User: A leucine on a loop of the target, a protease propeptide/inhibitor from Saccharomycetales, sits among several side chains of this nanobody. How is it held?

Target: MSQPSKSSFIFRCKESTGDEELSKLKQDVVGKGGTITHEYTLFKGFAATLPEDSVTALEEHPHIEAVEKDQEVKIQ

Starting nanobody: EVQLVESGGGLVQAGGSLRLSCAASGSIFSVAAIGWYRQAPGKQRVVVASITSSGSTIYSNSVKGRFTISRDNAKNTVYLQMNSLKPEDTAVYYCWLEFRNRPDYWGQGTQVTVSS

Here is the predicted structure of the unmutated complex.
């Protein structure tokens, strides 16, 4: 019944990452149970929600510069 | 919902400096990625500098070492300090805000003109 805990993460890619490589990385994240929530244009990267225990393997991905935990927003 | 107002543009001689400001309304400023695009006449819009919600900064190669982006969450404002300006930096500069599951937001732009 319960699902692994999911959190939102910002995946910042190396600036040398091509568009095809970025697309394959997003597909890999989805394949690991993630959901893409934003595709950034200000830098090469995206936001996604995924199980926290899946994130560690992605941090070592050759095209990833950094993975940052996304902050929660309280909007009225 | 979110409004962005750029200011600080103007005419400056090459080698000079300008500081752009982007004041934002709305509650998502402190958690958004924010940055600056510029668009020169007849050219495509390109990213100049950005700052993530965690404070990481990213610069295009053409401005590294000359421009500095910063954010002041208490004032809902992003700054772009532009030093050692070149005629190639002449463009309209747009503040740009990105946040998950939302359309992007941008302002009206502020003109920067660098004379030789």
């Amino acid at each position: 019944m319960s699902q692994p805990s999911k959190s939102s993460f910002i995946f910042r890619c190396k600036e040398s990452t091509g568009d095809e490589e970025l697309s394959k990385l997003k597909q890999d994240v989805v394949g690991k149970g993630g959901t893409i929530t934003h595709e950034y244009t200000l830098f090469k990267g995206f936001a996604a929600t995924l199980p926290e225990d899946s994130v560690t393997a992605l941090e070592e991905h050759p095209h990833i510069e950094a993975v940052e935990k996304d902050q929660e927003v309280k909007i009225q | 919902e979110v409004q962005l107002v750029e200011s600080g543009g103007g005419l400056v001689q090459a080698g000079g400096s300008l500081r752009l400001s982007c004041a934002a309304s709305g509650s998502i400023f402190s958690v958004a990625a924010i940055g600056w695009y510029r668009q020169a006449p007849g050219k495509q819009r390109v990213v100049v500098a950005s700052i993530t919600s965690s404070g990481s900064t990213i610069y295009s190669n053409s401005v590294k070492g000359r421009f500095t982006i910063s954010r002041d969450n208490a004032k809902n404002t992003v700054y772009l300090q532009m030093n050692s300006l070149k005629p190639e930096d002449t463009a309209v500069y747009y503040c740009w805000l990105e946040f998950r599951n939302r359309p992007d937001y941008w302002g009206q732009g502020t003109q920067v003109t660098v004379s030789s």

Model: All structures and binding outcomes here are computed predictions, and none comes from an assay. Numbering runs sequentially along each chain, without an antibody scheme.

That leucine is target Leu42, surrounded by binder Tyr37 and Val47 of the framework, Ser50 of CDR2, and Trp96 and Glu98 of CDR3. Elsewhere, CDR2 hydrogen-bonds to target Glu68, and CDR1 rests against target Tyr40 and Val73. Each design is made from, and compared with, the best so far, the incumbent.

User: Binder Glu98 hydrogen-bonds to target Thr41 and the backbone of Thr41 and Leu42, while binder Arg102 grazes target His38. Is binding lower or higher after E98M and R102W?

Model: Lower, the predictions say, with no reliable pose. Methionine cannot reproduce the carboxylate's hydrogen bonds, a plausible cost, though the tryptophan may contribute.

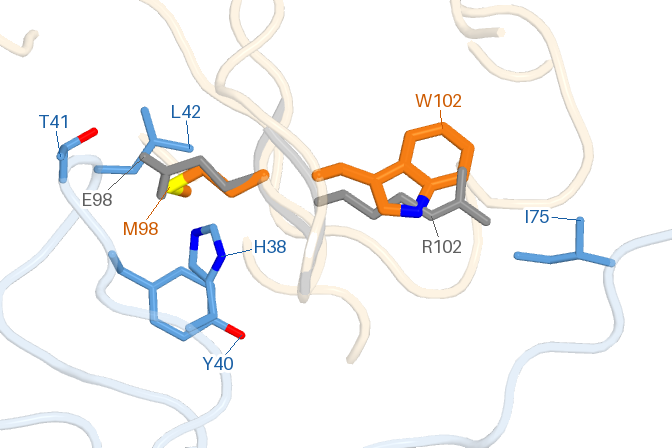
E98M and R102W on the earlier pose near target His38, Thr41 and Leu42, with old side chains gray, new ones orange and target residues blue. Only one of the repeated predictions is pictured each time, with dashes for its possible hydrogen bonds; the text follows the consensus of the predictions, so the two can differ.

User: Binder Ser54, in CDR2, hydrogen-bonds to target Glu68. Is a design with S54N and E98D worse than the incumbent?

Model: Yes, it is predicted to be worse, and its placement is uncertain. Aspartate keeps the charge but is one carbon shorter, so it may fall short of the target backbone.

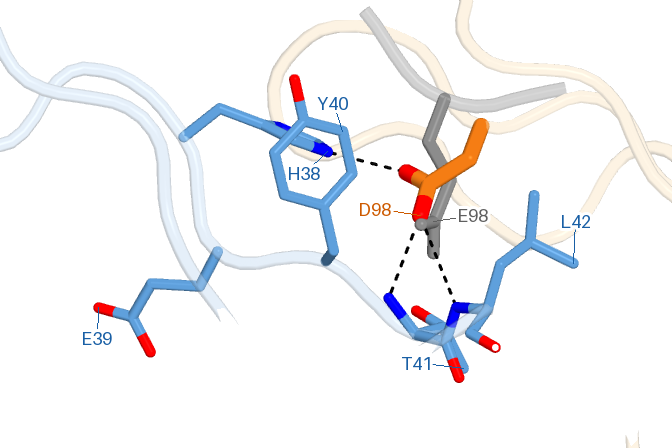
E98D beside target Tyr40, Thr41 and Leu42.

User: Binder Ser50 and Trp96 both touch target Leu42, the serine also hydrogen-bonding to its backbone. What happens with S50I and W96R?

Model: Predicted binding falls steeply, and no clear pose emerges. Losing the hydroxyl and putting a charge beside the leucine could both hurt.

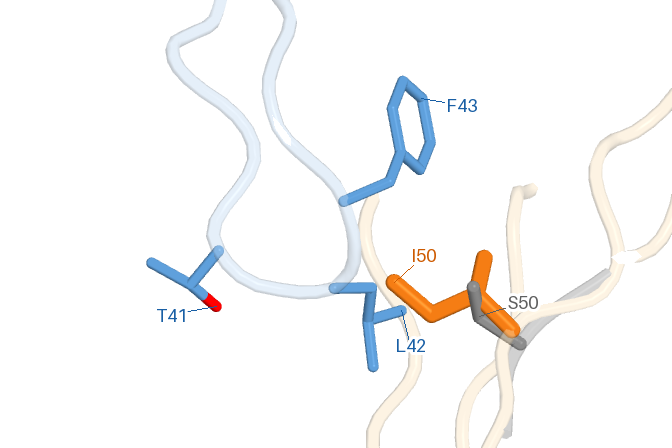
S50I on the earlier pose, near target Thr41, Leu42 and Phe43.

User: Binder Ala33, in CDR1, rests on target Tyr40, and Asn101, in CDR3, pairs backbones with target Thr37. Is binding lower or higher after A33L and N101S?

Model: It is computed to be lower, without a dependable structure. Serine can make the same backbone bond, so crowding by the leucine seems the likelier cause.

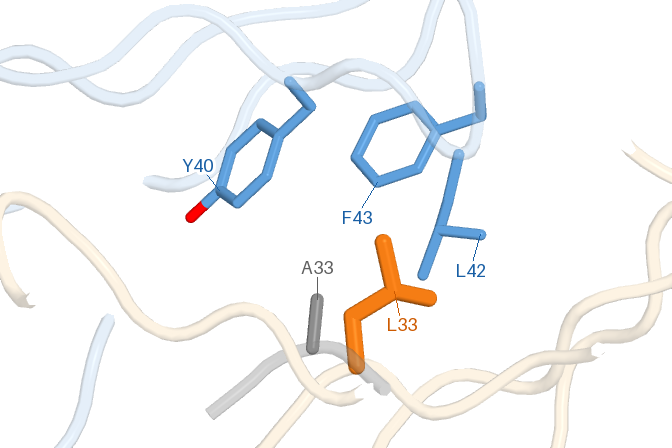
A33L beside target Tyr40, Leu42 and Phe43.

User: Near that alanine, binder Gly35 just brushes target Leu42. Is the design with A33F and G35E worse than the incumbent?

Model: Yes, it is modelled as worse, with no settled pose. Both edits add bulk where the binder probably needs to lie close to the target loop.

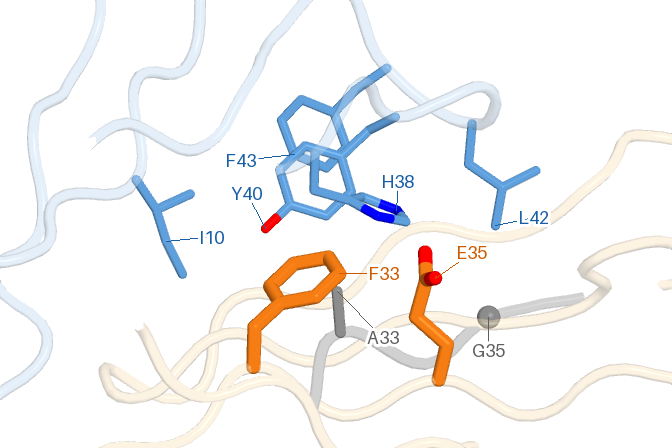
A33F and G35E near target Tyr40 and Leu42.

User: Binder Ile58 lies against target Arg12 and Phe43. What happens when I58V joins S50Y and S54L, which replace two hydrogen-bonding serines in CDR2?

Model: Binding is expected to go down. The new contacts are unresolved, but tyrosine may crowd target Leu42, and a leucine side chain cannot hydrogen-bond to target Glu68.

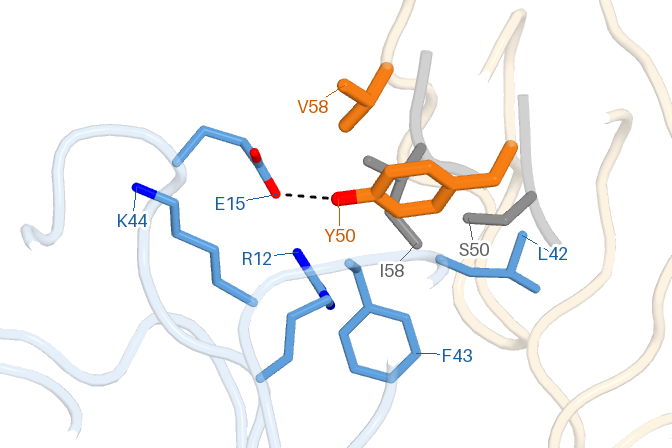
S50Y and I58V near target Arg12, Leu42 and Phe43.

User: Binder Ser56 hydrogen-bonds to target Glu68, and binder Arg100 forms a salt bridge with target Asp70. Is binding lower or higher after S56D and R100Y?

Model: Lower, by prediction, with no trustworthy pose. Adding a negative charge and removing a positive one probably suits this acidic stretch poorly.

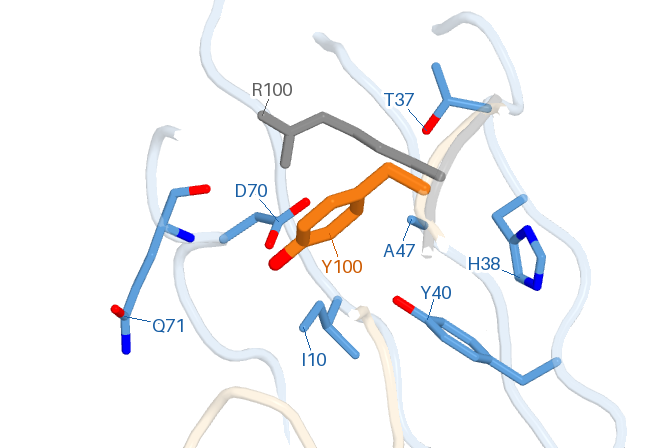
R100Y on the earlier pose, near target Thr37, Asp70 and Gln71.

User: Binder Phe99 touches target Val73 and bonds through its backbone to target His38, which binder Asp104 skims. Is a design with S50K, F99L and D104G worse than the incumbent?

Model: Yes, far worse in the predictions, and it cannot be placed reliably. A long, charged lysine beside target Leu42 is a reasonable suspect, though the edits are not separated.

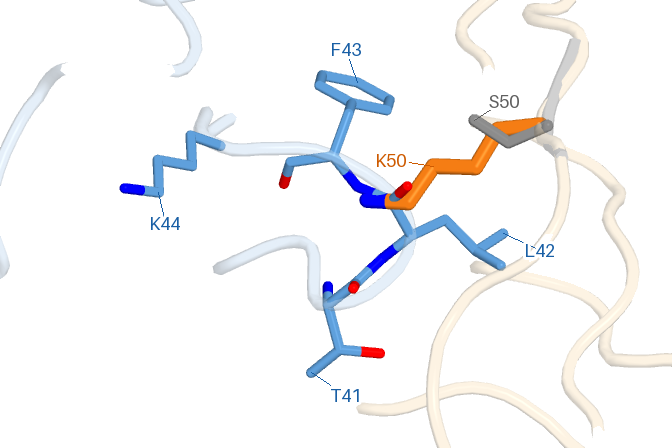
S50K on the earlier pose, near target Leu42 and Phe43.

User: What happens with S56N, E98H and F99H, where the old residues contact target Glu68, the Leu42 loop and Val73, respectively?

Model: Computed binding drops sharply, leaving no credible pose. Histidine probably cannot match the way binder Glu98 accepts several hydrogen bonds at once, and the other edits may add to the loss.

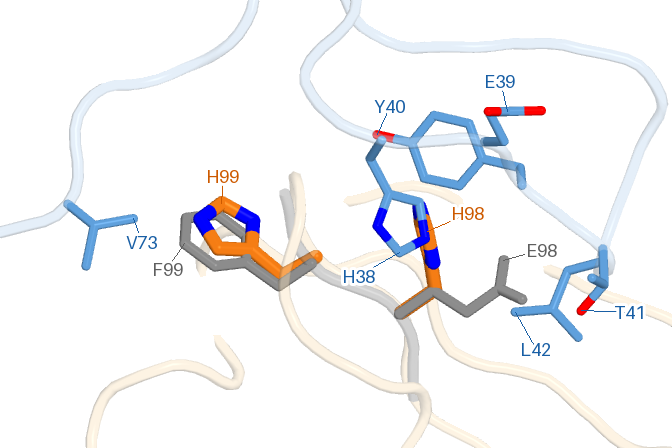
E98H and F99H on the earlier pose, near target Thr41, Leu42 and Val73.

User: Is binding lower or higher after S50E and S56R, replacing the serines bonded to target Leu42 and Glu68?

Model: Predicted binding is lower, and the geometry is unclear. Arginine could in principle complement target Glu68, but binder position 50 may lack room for glutamate. The starting design remains the incumbent.

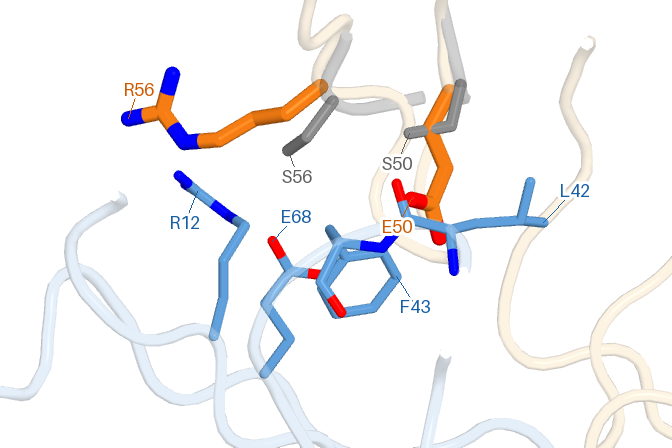
S50E and S56R on the earlier pose, near target Leu42 and Glu68.

User: Binder Val31, in CDR1, leans on target Val73, while Ser53, in CDR2, grazes target Ile10 and Gln71. Is the design with V31A and S53G worse than the incumbent?

Model: No, it is predicted to be better, and both edits carry forward. Binder Ala31 now sits against target Gln71, to which the backbone of binder Gly53 hydrogen-bonds. Binder Asp104 also gains a bond to target His38. Smaller residues may let both loops approach more closely.

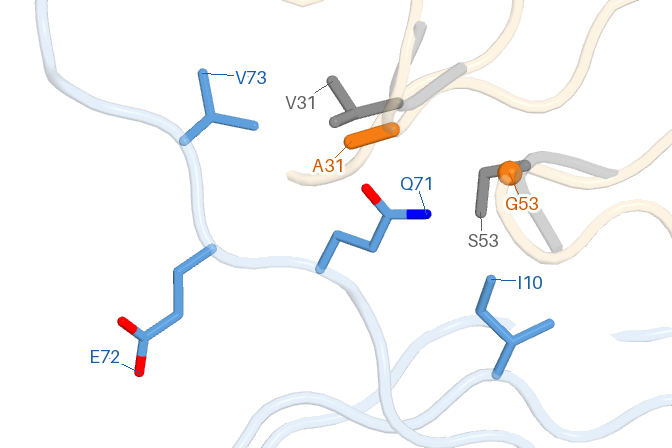
V31A and S53G near target Ile10, Gln71 and Val73.

User: Binder Ser30 lightly contacts target Gln71, and binder Ser54 bonds to target Glu68. What happens with S30N and S54N?

Model: Modelled binding goes up, making this the incumbent. Binder Asn30 stays marginal, whereas Asn54 keeps the bond to target Glu68 and adds others to target Gln71 and the Lys69 backbone. The amide's longer reach probably helps, which suggests that E98D is the liability in the earlier design containing S54N.

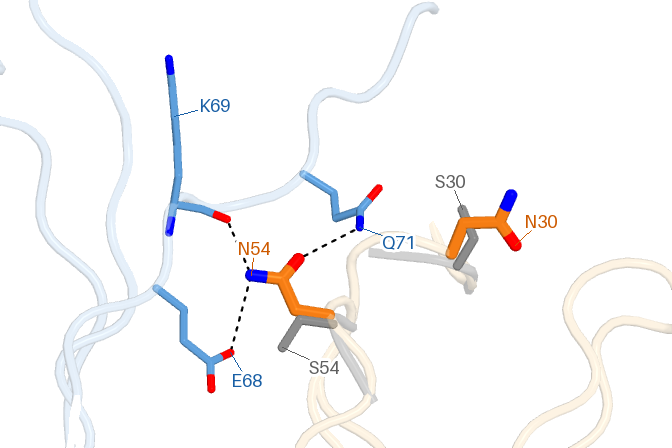
S54N and S30N with target Glu68, Lys69 and Gln71.

User: Binder Ile28 and Phe99 both lie against target Val73, and binder Ile34 brushes target Leu42. Is binding lower or higher after I28Y, I34L and F99L?

Model: Much lower, by prediction. Binder Tyr28 meets target Gln76, but both new leucines make only glancing contact. Despite some added packing elsewhere, binder Tyr37 loses a hydrogen bond to target Thr41, and binder Ser50 its bond to target Leu42. The edits seem to unseat the binder from that loop.

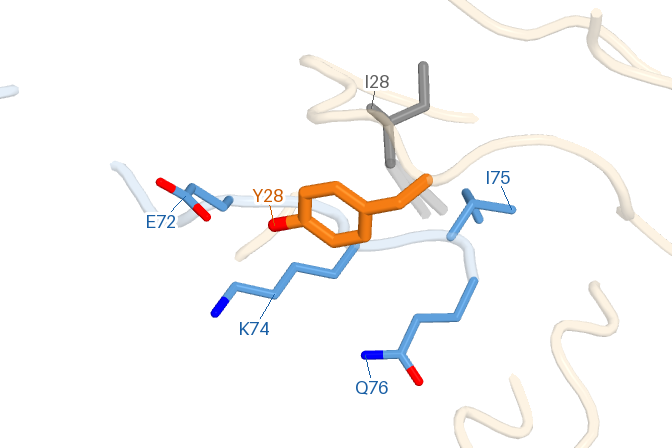
I28Y near target Lys74, Ile75 and Gln76, with the old binder laid onto the new pose.

User: Binder Thr52 touches target Phe43 and hydrogen-bonds to target Glu68, while binder Gly53 bonds to target Gln71. Is the design with T52I and G53S worse than the incumbent?

Model: Yes, it is computed to be far worse. Isoleucine keeps the Phe43 contact but has no hydroxyl for Glu68, and serine loses the glycine's bond. Binder Asn54 also lets go of target Lys69 and Gln71, suggesting that these CDR2 bonds depend on one another.

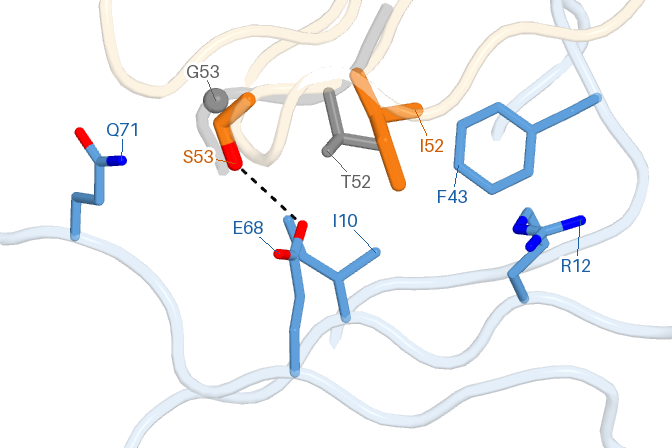
T52I and G53S near target Phe43, Glu68 and Gln71.

User: What happens with S56H and E98K, replacing hydrogen-bond partners of target Glu68 and Thr41?

Model: Expected binding falls a long way, with no convincing pose. Lysine puts a donor where the target backbone apparently needs an acceptor, though histidine's share is unknown.

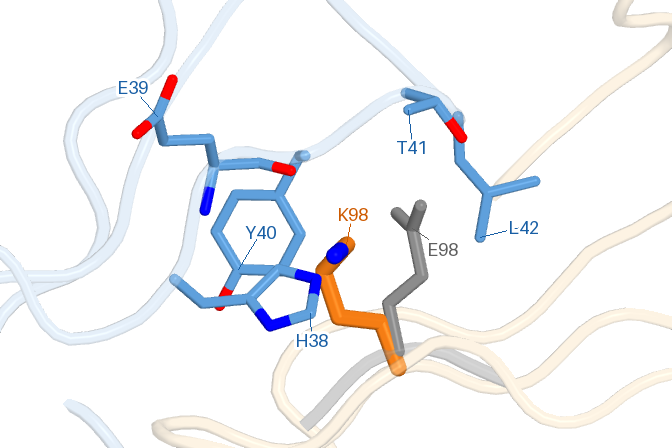
E98K on the earlier pose, near target His38, Thr41 and Leu42.

User: Binder Ile28 touches target Val73, binder Phe29 has no steady partner, and binder Asn54 bonds to target Glu68, Lys69 and Gln71. Is binding lower or higher after I28K, F29S and N54T?

Model: Higher in the predictions, so all three edits enter the incumbent. Binder Lys28 rests on target Gln76, and binder Ser29 and Ala31 pair backbones with target Ile75 and Val73. Binder Thr54 keeps the bond to target Glu68 and touches Gln71, while binder Phe99 loses its hold on target His38 and Val73. CDR1 appears to align along the target's terminal strand, which may outweigh the losses, although no single edit can take the credit.

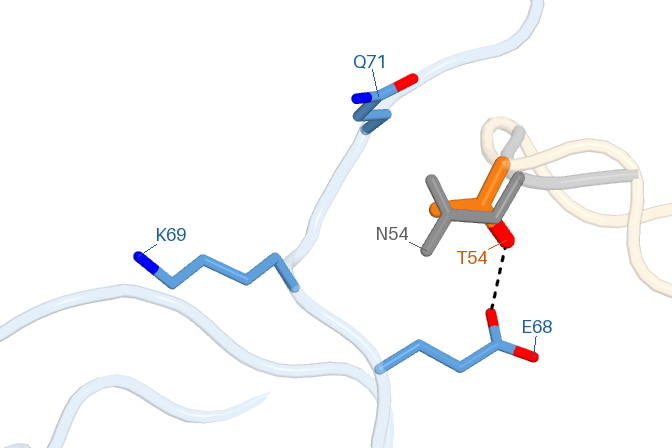
N54T beside target Glu68, Lys69 and Gln71.

User: Binder Gly35 skims target Leu42, and binder Thr54 contacts target Glu68 and Gln71. Is the design with G35K and T54Y worse than the incumbent?

Model: Yes, predicted binding is far worse, and the pose is undetermined. Lysine may intrude on the leucine's hydrophobic surroundings, and tyrosine may be too long to preserve the threonine's bond.

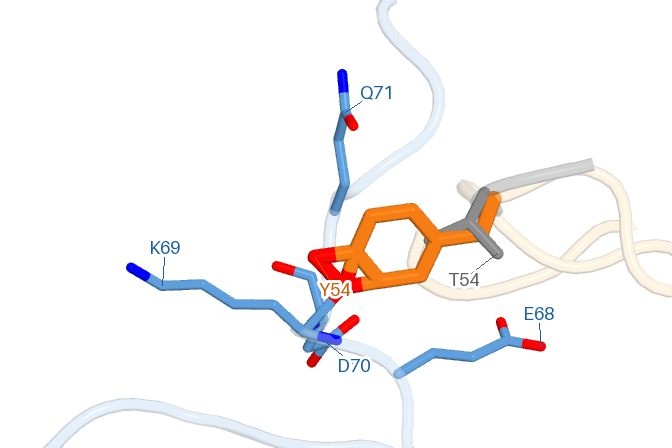
T54Y beside target Glu68, Asp70 and Gln71.

User: Binder Thr52 still contacts target Phe43 and Glu68, while binder Gly53 now only grazes target Gln71 through Val73. What happens with T52P and G53S?

Model: Modelled binding drops greatly, with no reliable contacts to explain it. Proline removes the hydroxyl and restricts the backbone, so together with losing glycine it may distort CDR2.

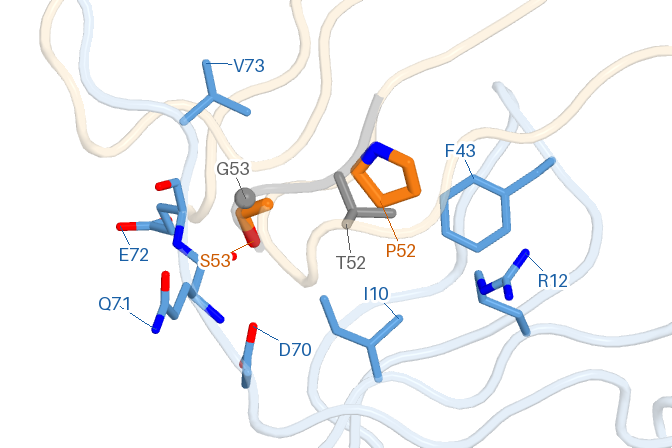
T52P and G53S on the earlier pose, near target Phe43, Gln71 and Val73.

User: Which design comes out best?

Model: The one carrying I28K, F29S, S30N, V31A, S53G and S54T relative to the start. It is predicted to bind far better than the starting nanobody, with a confidently modelled interface.

Final sequence: EVQLVESGGGLVQAGGSLRLSCAASGSKSNAAAIGWYRQAPGKQRVVVASITGTGSTIYSNSVKGRFTISRDNAKNTVYLQMNSLKPEDTAVYYCWLEFRNRPDYWGQGTQVTVSS

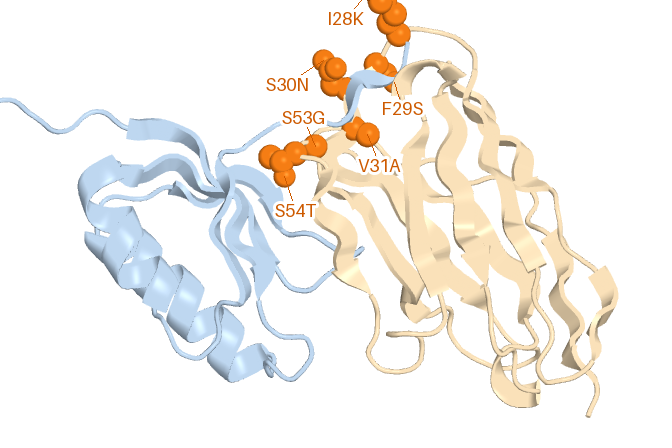
The whole final complex, with the target pale blue, the binder pale orange and side chains that differ from the start as orange spheres.

User: What does this target want from a binder?

Model: The predictions favor enclosing target Leu42 with binder Tyr37, Val47 and Trp96, while a small Ser50 and a full-length Glu98 hydrogen-bond to that loop's backbone. For target Glu68 they favor compact, neutral donors: threonine at binder position 52, threonine or asparagine at 54 and serine at 56, with glycine at 53. Binder Ile58 covers target Phe43, and binder Arg100 complements target Asp70 and Glu72. Small residues at binder positions 29 and 31 accompany backbone pairing with target Ile75 and Val73.

Because the edits come in groups, what to avoid is an inference. The predictions disfavor designs that add bulk at binder positions 33, 35 or 50, replace Glu98, remove the hydroxyl of Thr52, or put a large hydrophobic side chain at 54.